# Shaping a nanobody against a UPF0235 protein

An arginine projects from a strand of our target, offering a charged tip for pairing and a long stem for packing. The target is UPF0235 protein HUU18_09860 from Phycisphaerae, possibly just one domain of it.

Target sequence: MGDKSGESRGDTRPGGCRIALRVVPGSRRDSIVGWLGERLKVKIAAPPQDGRANQGVIRLLARALGVSEKSVTIINGEHMPEKVVEIAGVDPAWARQRLEGEMSRG

The binder is a 117-residue nanobody, starting as: QVQLAESGGGLVQPGGSLRLSCSASGGIFILSLVGWYRQAPGKQRELVASILIFGSGATNYADSVKGRFTISRDNVEKRVYLEMNNLKPEDTAVYYCNALRGLSDYWGQGTQVTVSS

Folding the sequences together gives this model.
Amino acid sequence: MGDKSGESRGDTRPGGCRIALRVVPGSRRDSIVGWLGERLKVKIAAPPQDGRANQGVIRLLARALGVSEKSVTIINGEHMPEKVVEIAGVDPAWARQRLEGEMSRG
Amino acid sequence: QVQLAESGGGLVQPGGSLRLSCSASGGIFILSLVGWYRQAPGKQRELVASILIFGSGATNYADSVKGRFTISRDNVEKRVYLEMNNLKPEDTAVYYCNALRGLSDYWGQGTQVTVSS
Repeated sequence: MGDKSGESRGDTRPGGCRIALRVVPGSRRDSIVGWLGERLKVKIAAPPQDGRANQGVIRLLARALGVSEKSVTIINGEHMPEKVVEIAGVDPAWARQRLEGEMSRG
Repeated sequence: QVQLAESGGGLVQPGGSLRLSCSASGGIFILSLVGWYRQAPGKQRELVASILIFGSGATNYADSVKGRFTISRDNVEKRVYLEMNNLKPEDTAVYYCNALRGLSDYWGQGTQVTVSS
């Protein structure tokens, strides 16, 4: 994994695009639902236990943005439905456009 | 469009305490995440602590400050505070308030904290 942005302690790294989320675990499938105020609402099929929902969040956002899962770090709210993720190496304006395009796919 | 203002920096002896304050134009409740970053001379800016404005108010701390620093929000005064206790020379840095609104980041101008005898 040679394209990581630095140290293994990436949760404290500066920079990148940050996204506040509202996560709904235990859903039928993973999806980007839409904006809930300033937060992105996502549905995750995986249950919340043992970090499974968090891995689902990471996978969903990485796929939507076309980046490695290692580029996606939960930096706040690891154990809560309200979370913030950081995505290394991604421009915020580009990310917004891409995420909004994923919403129309349902 | 969001302007952040920091206060509370200064010169303090090792083992001392300081309380930093951050306010936002439009109040903190238009924000998602507020945090404190610091930059020492010759080093990259690093996260110190952050607090989620929505929901439970979940916090995050850098390992180097856990147990010594506390981030909090005050709903009445509409400010975010960083209480810094047992300060060490390595805590010397410019401290910046940072805020997230949507996908946009906002930064304050910074406040100097110097820990020196």

All structures and binding outcomes here are computed predictions, not measurements. Numbering runs sequentially along each chain rather than following an antibody scheme, making that arginine target Arg18. Mutations are always in the binder, and target residues are labelled as such. Each mutant is built on and compared with the working design, the best so far.

## 1. p.Ser50Tyr + p.Leu52Gln + p.Phe54Lys

In CDR2, Ser50 hydrogen-bonds to target Asn76, Leu52 rests against target Asn76 and Glu82, and Phe54 against target Arg39. The prediction is a regression from the starting design.

Tyr50 now hydrogen-bonds to target Arg18, and Gln52 to target Arg39, Asn76 and Glu82, while Lys54 keeps only a backbone bond to target Arg39. Polar groups are costly to strip of water, so the new bonds may not repay the lost hydrophobic packing.

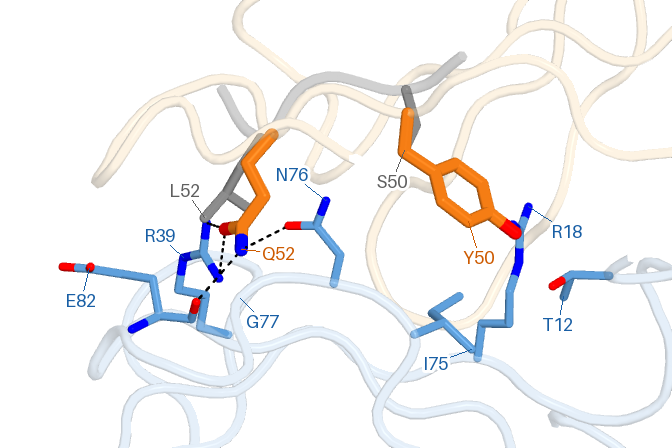
Close-up of p.Ser50Tyr + p.Leu52Gln near target Arg18, Arg39 and Asn76, with old side chains gray, new ones orange and target residues blue. The close-ups each come from a single predicted structure, whose polar contacts are dashed; some don't hold up in repeat predictions, and the text doesn't count them.

## 2. p.Ile51Ser + p.Gly102Tyr

Ile51 in CDR2 grazes target Asn76, and Gly102 in CDR3 makes a backbone hydrogen bond to target Glu38. When modeled, this pair appears to impair binding severely.

No reliable pose emerges. A tyrosine may not fit where the backbone approaches so closely, though losing Ile51 could also unsettle the nanobody.

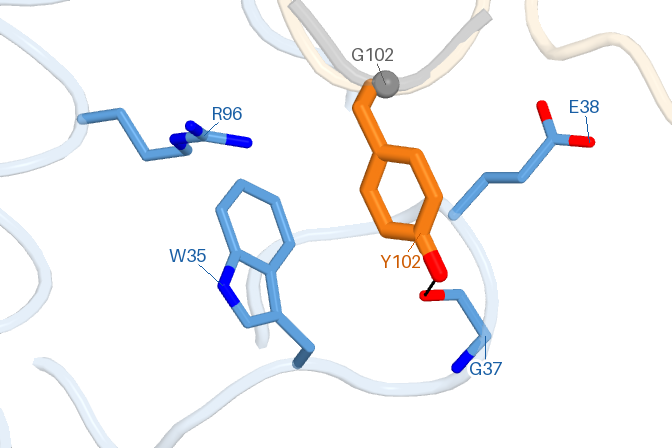
p.Gly102Tyr beside target Trp35, Gly37 and Glu38.

## 3. p.Ser32Ala + p.Phe54Val + p.Leu103Ile

Ser32 in CDR1 brushes target Ala20, Phe54 lies against target Arg39, and Leu103 in CDR3 nestles among target Ile19, Trp35 and Arg96. Together these mutations are predicted to help binding, and they become the working design.

Ala32 and Val54 meet target Glu38, and Ile103 adds target Cys17 and Ala95. Leu100 and Gly102 both reach target Ala20, although Arg101 loses its salt bridge to target Glu38. CDR3 seems to seat more snugly, but no single mutation can take the credit.

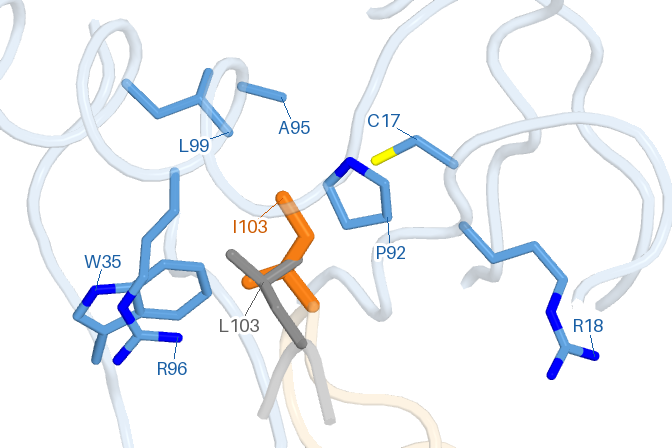
p.Leu103Ile among target Cys17, Trp35, Ala95 and Arg96.

## 4. p.Leu100Phe + p.Arg101Leu + p.Asp105Gly

In CDR3, Leu100 covers target Arg18, Ala20 and Val84, Arg101 leans on target Glu38, and Asp105 pairs with target Arg13 and Arg18. For this mutant, predicted binding strength shrinks sharply.

The model cannot place it with confidence. Added bulk and the removal of both charges are all plausible causes.

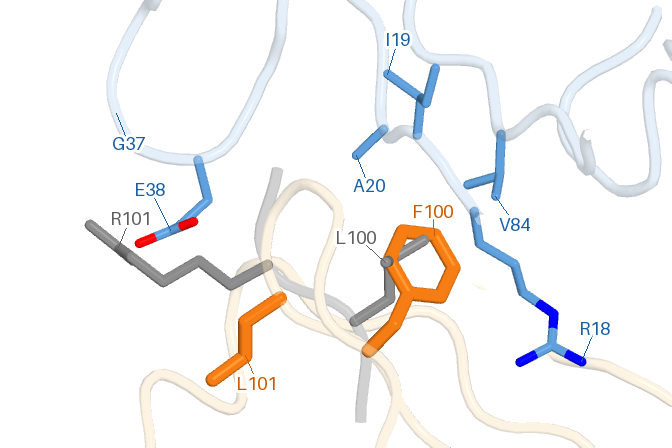
p.Leu100Phe + p.Arg101Leu near target Arg18, Ala20 and Glu38.

## 5. p.Leu33Glu + p.Ser56Met

Leu33 in CDR1 touches target Val84, while Ser56 in CDR2 has no lasting contact. The prediction is an improvement, and both mutations carry forward.

Glu33 keeps the contact with target Val84, adding a salt bridge to target Arg18 and a hydrogen bond to target Asn76. Its stem can pack while its tip finds polar partners. Met56 makes no lasting contact either, so Glu33 is the likelier contributor.

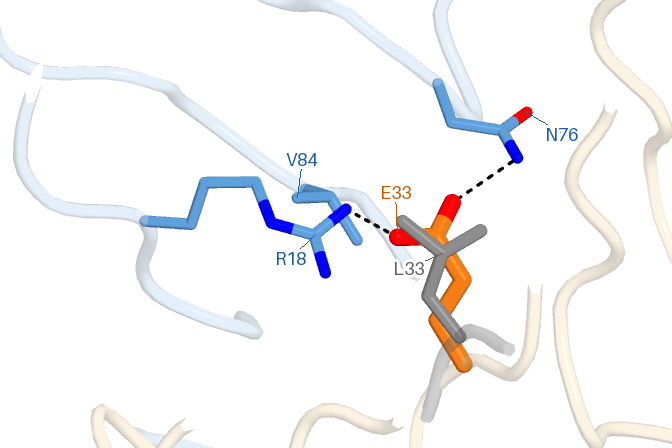
p.Leu33Glu with target Arg18, Asn76 and Val84.

## 6. p.Thr59His + p.Ile103Val + p.Ser104Asp

Thr59 in CDR2 skims target Asn76, Ile103 occupies the pocket by target Ile19 and Trp35, and neighboring Ser104 hydrogen-bonds to target Arg96. In the model, binding appears essentially unaffected, and the working design stays.

His59 finds no steady partner. The shorter Val103 loses target Trp35 and Ala95, while Asp104 forms a salt bridge with target Arg96. Loss and gain may cancel.

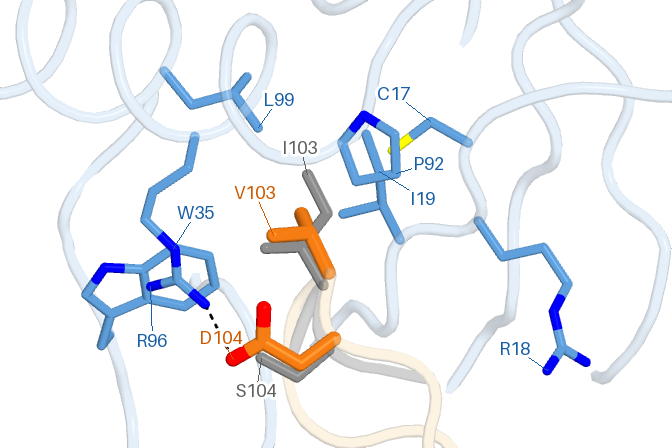
p.Ile103Val + p.Ser104Asp near target Ile19, Trp35 and Arg96.

## 7. p.Ile30His + p.Asn98Trp

Ile30 in CDR1 hardly reaches target Glu38, and Asn98 in CDR3 hydrogen-bonds to target Arg13 and Arg18. These mutations are expected to help binding, and both join the working design.

His30 stays peripheral, while Trp98 lies against target Arg18. Framework residues Tyr37 and Arg45 gain packing on target Pro14 and Arg13, respectively. An aromatic face suits arginine's flat, charged group, which may outweigh the salt bridges lost from Glu33 to target Arg18 and from Asp105 to target Arg13.

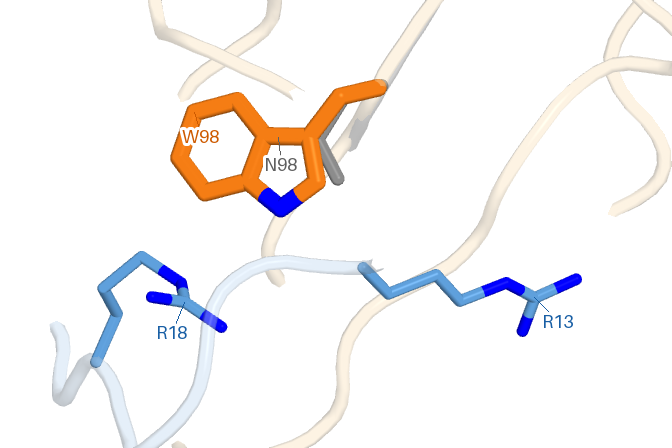
p.Asn98Trp beside target Arg13 and Arg18.

## 8. p.Val54Ile + p.Leu100Tyr

Val54 now contacts target Glu82, and Leu100 sits over target Arg18, Ala20 and Val84. For this mutant, computed binding strength falls steeply.

No dependable pose is found. As with Phe100, an aromatic ring may be too large against these strands, although neither was tested alone.

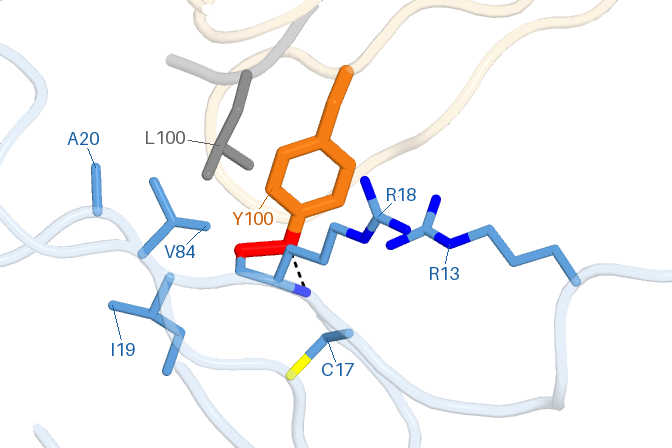
p.Leu100Tyr near target Arg18, Ala20 and Val84.

## 9. p.Val54His + p.Ile103Met + p.Asp105Glu

Val54 touches target Glu82, Ile103 fills its pocket, and Asp105 pairs with target Arg18. The prediction is a step back from the working design.

The pose shifts. His54 meets target Glu38, Met103 extends to target Leu99, and Glu105 pairs with target Arg13 and Arg18. Tyr37 and Arg45 lose packing on target Pro14 and Arg13, so the longer side chains may gain contacts at the framework's expense.

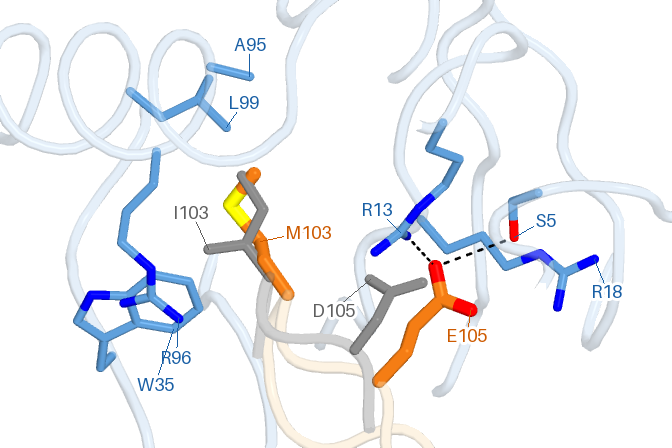
p.Ile103Met + p.Asp105Glu with target Arg13, Arg18, Trp35 and Leu99.

## 10. p.Val54His + p.Trp98Asn

Val54 rests on target Glu82, and Trp98 on target Arg18. Modeling suggests that this pair impairs binding.

His54 again meets target Glu38. Asn98, Glu33 and Tyr37 all regain polar bonds to target Arg18, while Leu52 loses target Met80 and framework Trp107 loses target Pro14. The result fits a preference for packing over target Arg18, but His54 could also be responsible.

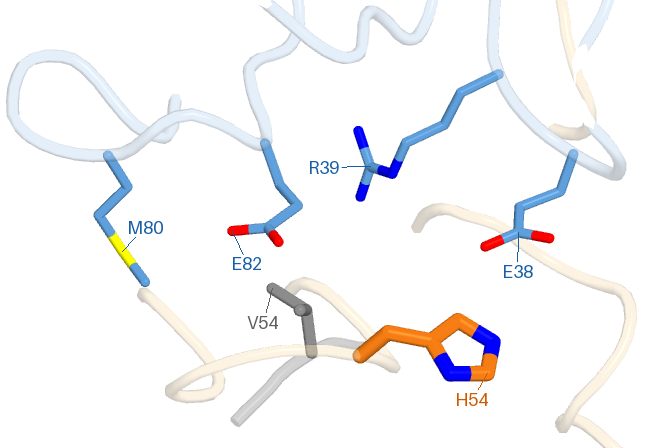
p.Val54His near target Glu38, Met80 and Glu82.

## 11. p.Arg101Gly + p.Ser104Ala

Arg101 lies along target Glu38, and Ser104 hydrogen-bonds to target Arg96. These mutations are predicted to hurt binding badly.

Gly101 scarcely touches the target, and Ala104 has no stable contact. The pose moves, and Ala32 loses target Glu38 and Arg39. The removed side chains probably help hold the binder in position.

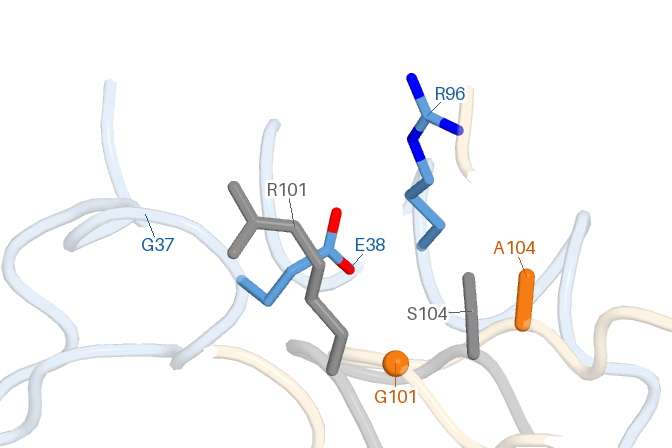
p.Arg101Gly + p.Ser104Ala with target Glu38 and Arg96.

## 12. p.Leu52Ile + p.Ile103Asp + p.Ser104Asp

Leu52 contacts target Asn76 and Met80, Ile103 sits by target Ile19 and Trp35, and Ser104 bonds to target Arg96. For this mutant, expected binding strength drops drastically.

The model settles on no clear pose. Asp104 was tolerated in mutant 6, so suspicion falls mainly on Asp103, which would bury a charge in a largely hydrophobic pocket.

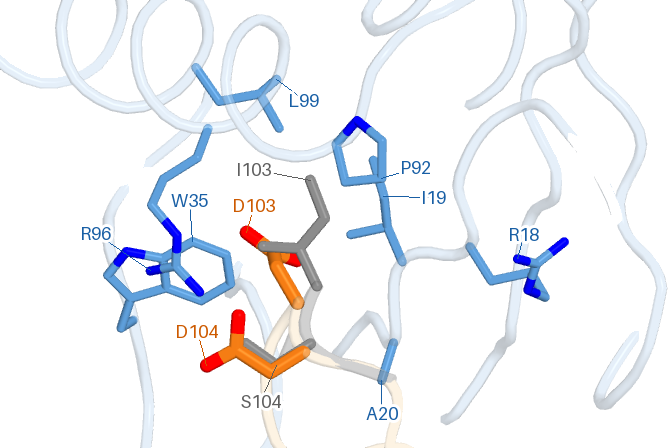
p.Ile103Asp + p.Ser104Asp laid onto the working design's pose, near target Ile19, Trp35 and Arg96.

## 13. p.Ala32Gly + p.Arg101Pro + p.Ile103Val

Ala32 fits against target Glu38 and Arg39, Arg101 against target Glu38, and Ile103 into its pocket. The prediction is a large regression.

The binder's placement becomes uncertain. Val103 was tolerated earlier, which points to proline restricting the CDR3 backbone, or to Gly32 giving up packing.

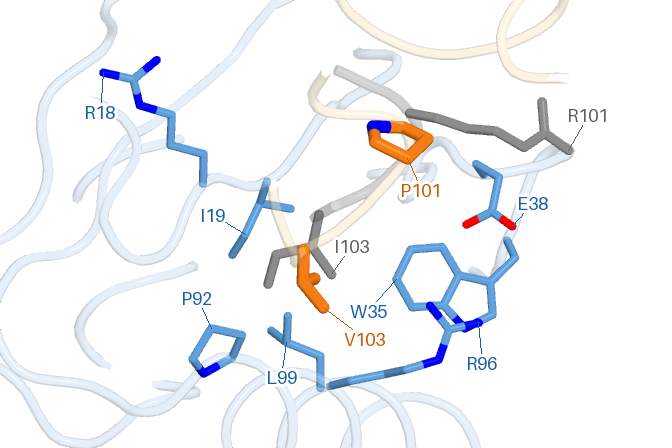
p.Arg101Pro + p.Ile103Val near target Ile19, Trp35 and Glu38.

## 14. p.Leu31Phe + p.Asp105Glu

Leu31 in CDR1 grazes target Glu38, and Asp105 forms a salt bridge with target Arg18. In the model, this pair appears to weaken binding.

Phe31 remains marginal, while Glu105 switches to target Arg13. The same framework packing disappears as in mutant 9, suggesting that the acid's length matters as well as its charge.

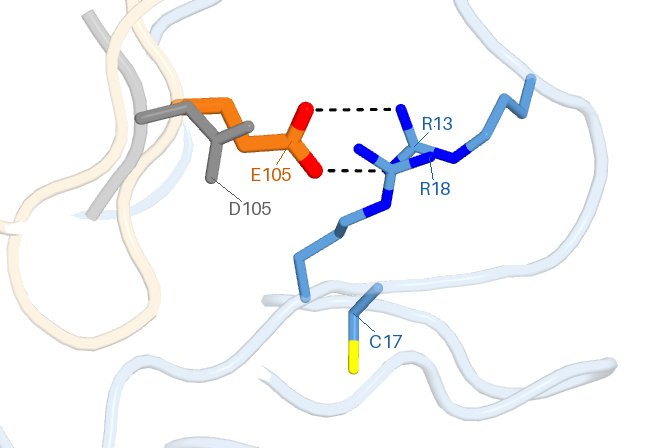
p.Asp105Glu with target Arg13 and Arg18.

## 15. p.Arg101Gln + p.Asp105Gly

Arg101 rests on target Glu38, and Asp105 pairs with target Arg18. These mutations are computed to hurt binding greatly.

Gln101 still touches target Glu38, but Gly105 has no lasting partner, and Ala32 loses packing on target Glu38 and Arg39. Charge complementarity probably matters, though we cannot separate the two charges' roles.

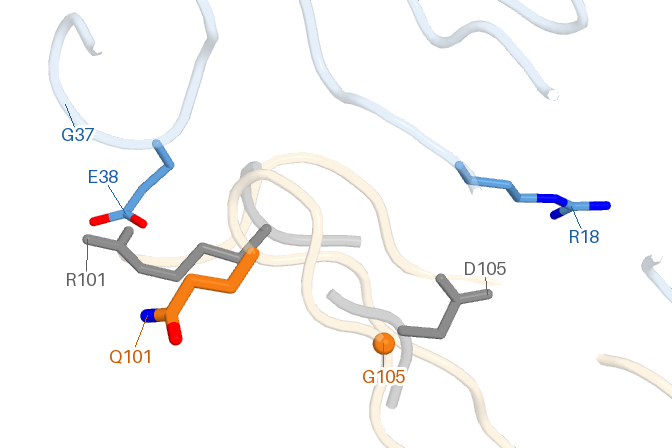
p.Arg101Gln + p.Asp105Gly near target Arg18 and Glu38.

## 16. p.Glu33Val + p.Ile103Leu

Glu33 bonds to target Asn76 and touches target Val84, while Ile103 contacts target Ile19, Trp35, Ala95 and Arg96. For this mutant, predicted binding strength holds about level, and the working design stays.

Val33 retains target Val84, and Ser50 takes up hydrogen bonding to target Asn76. Leu103 also reaches target Cys17 and Leu99. The pocket seems to accept either isomer.

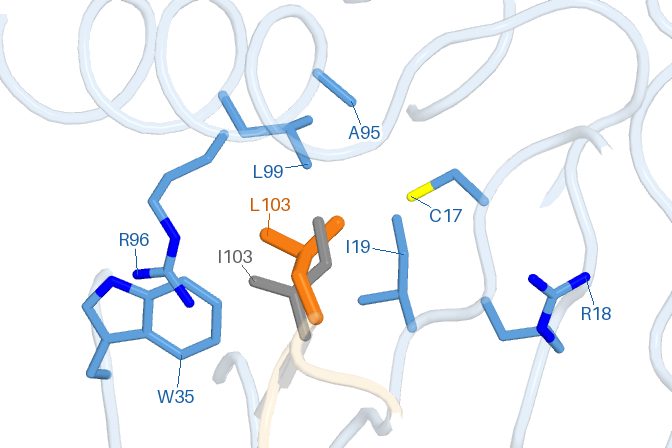
p.Ile103Leu among target Cys17, Ile19, Trp35 and Leu99.

## 17. p.Leu31Asn + p.Gly102Asn

Leu31 brushes target Glu38, and Gly102 makes backbone-to-backbone hydrogen bonds with target Ala20 and Glu38. The prediction is a major regression.

Asn31 stays peripheral. Asn102 keeps those bonds and adds contacts with target Trp35, Gly37, Glu38 and Arg39, while Arg45 loses target Arg13 and Pro14. The contacts do not readily explain so large a drop. Strain from replacing glycine is one possibility.

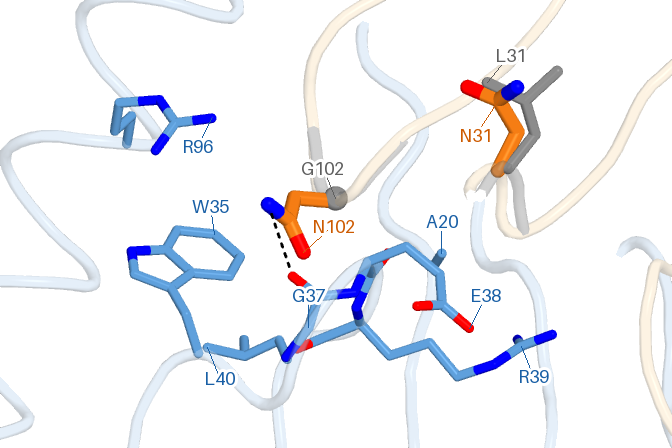
p.Leu31Asn + p.Gly102Asn near target Ala20, Trp35, Glu38 and Arg39.

## What the predictions favor

The best design is mutant 7, which carries forward the mutations of mutants 3 and 5. It has a confidently modeled interface and is predicted to bind far better than the start.

Its sequence: QVQLAESGGGLVQPGGSLRLSCSASGGIFHLAEVGWYRQAPGKQRELVASILIVGMGATNYADSVKGRFTISRDNVEKRVYLEMNNLKPEDTAVYYCWALRGISDYWGQGTQVTVSS

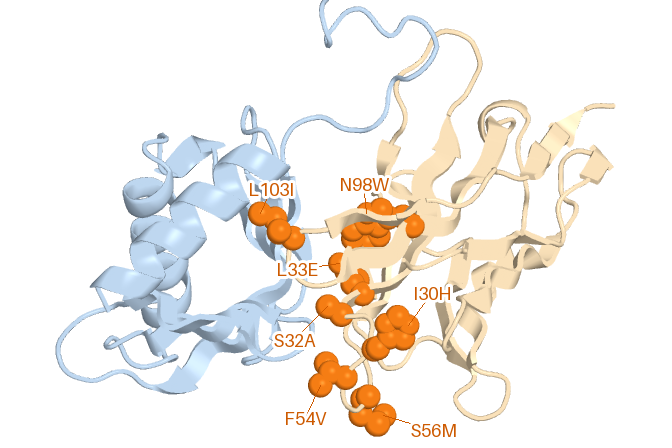
The whole complex, target pale blue and binder pale orange, with side chains that differ from the start as orange spheres.

Because mutations came in groups, preferences at single positions are inferences. CDR3 carries the core of the interface. The predictions favor tryptophan at 98 and aspartate at 105 against target Arg18, leucine at 100 over target Ala20 and Val84, and arginine at 101 beside target Glu38. Glycine at 102 lets the backbone bond closely to the target. Position 103 suits a branched aliphatic side chain by target Ile19 and Trp35, and 104 a serine or aspartate facing target Arg96.

Around this core, the models favor alanine at 32, glutamate or valine at 33, leucine at 52 and valine at 54, with the framework resting on target Arg13 and Pro14. They argue against aromatics at 100, replacing Arg101 or Gly102, burying an acid at 103, and lengthening or removing the acid at 105.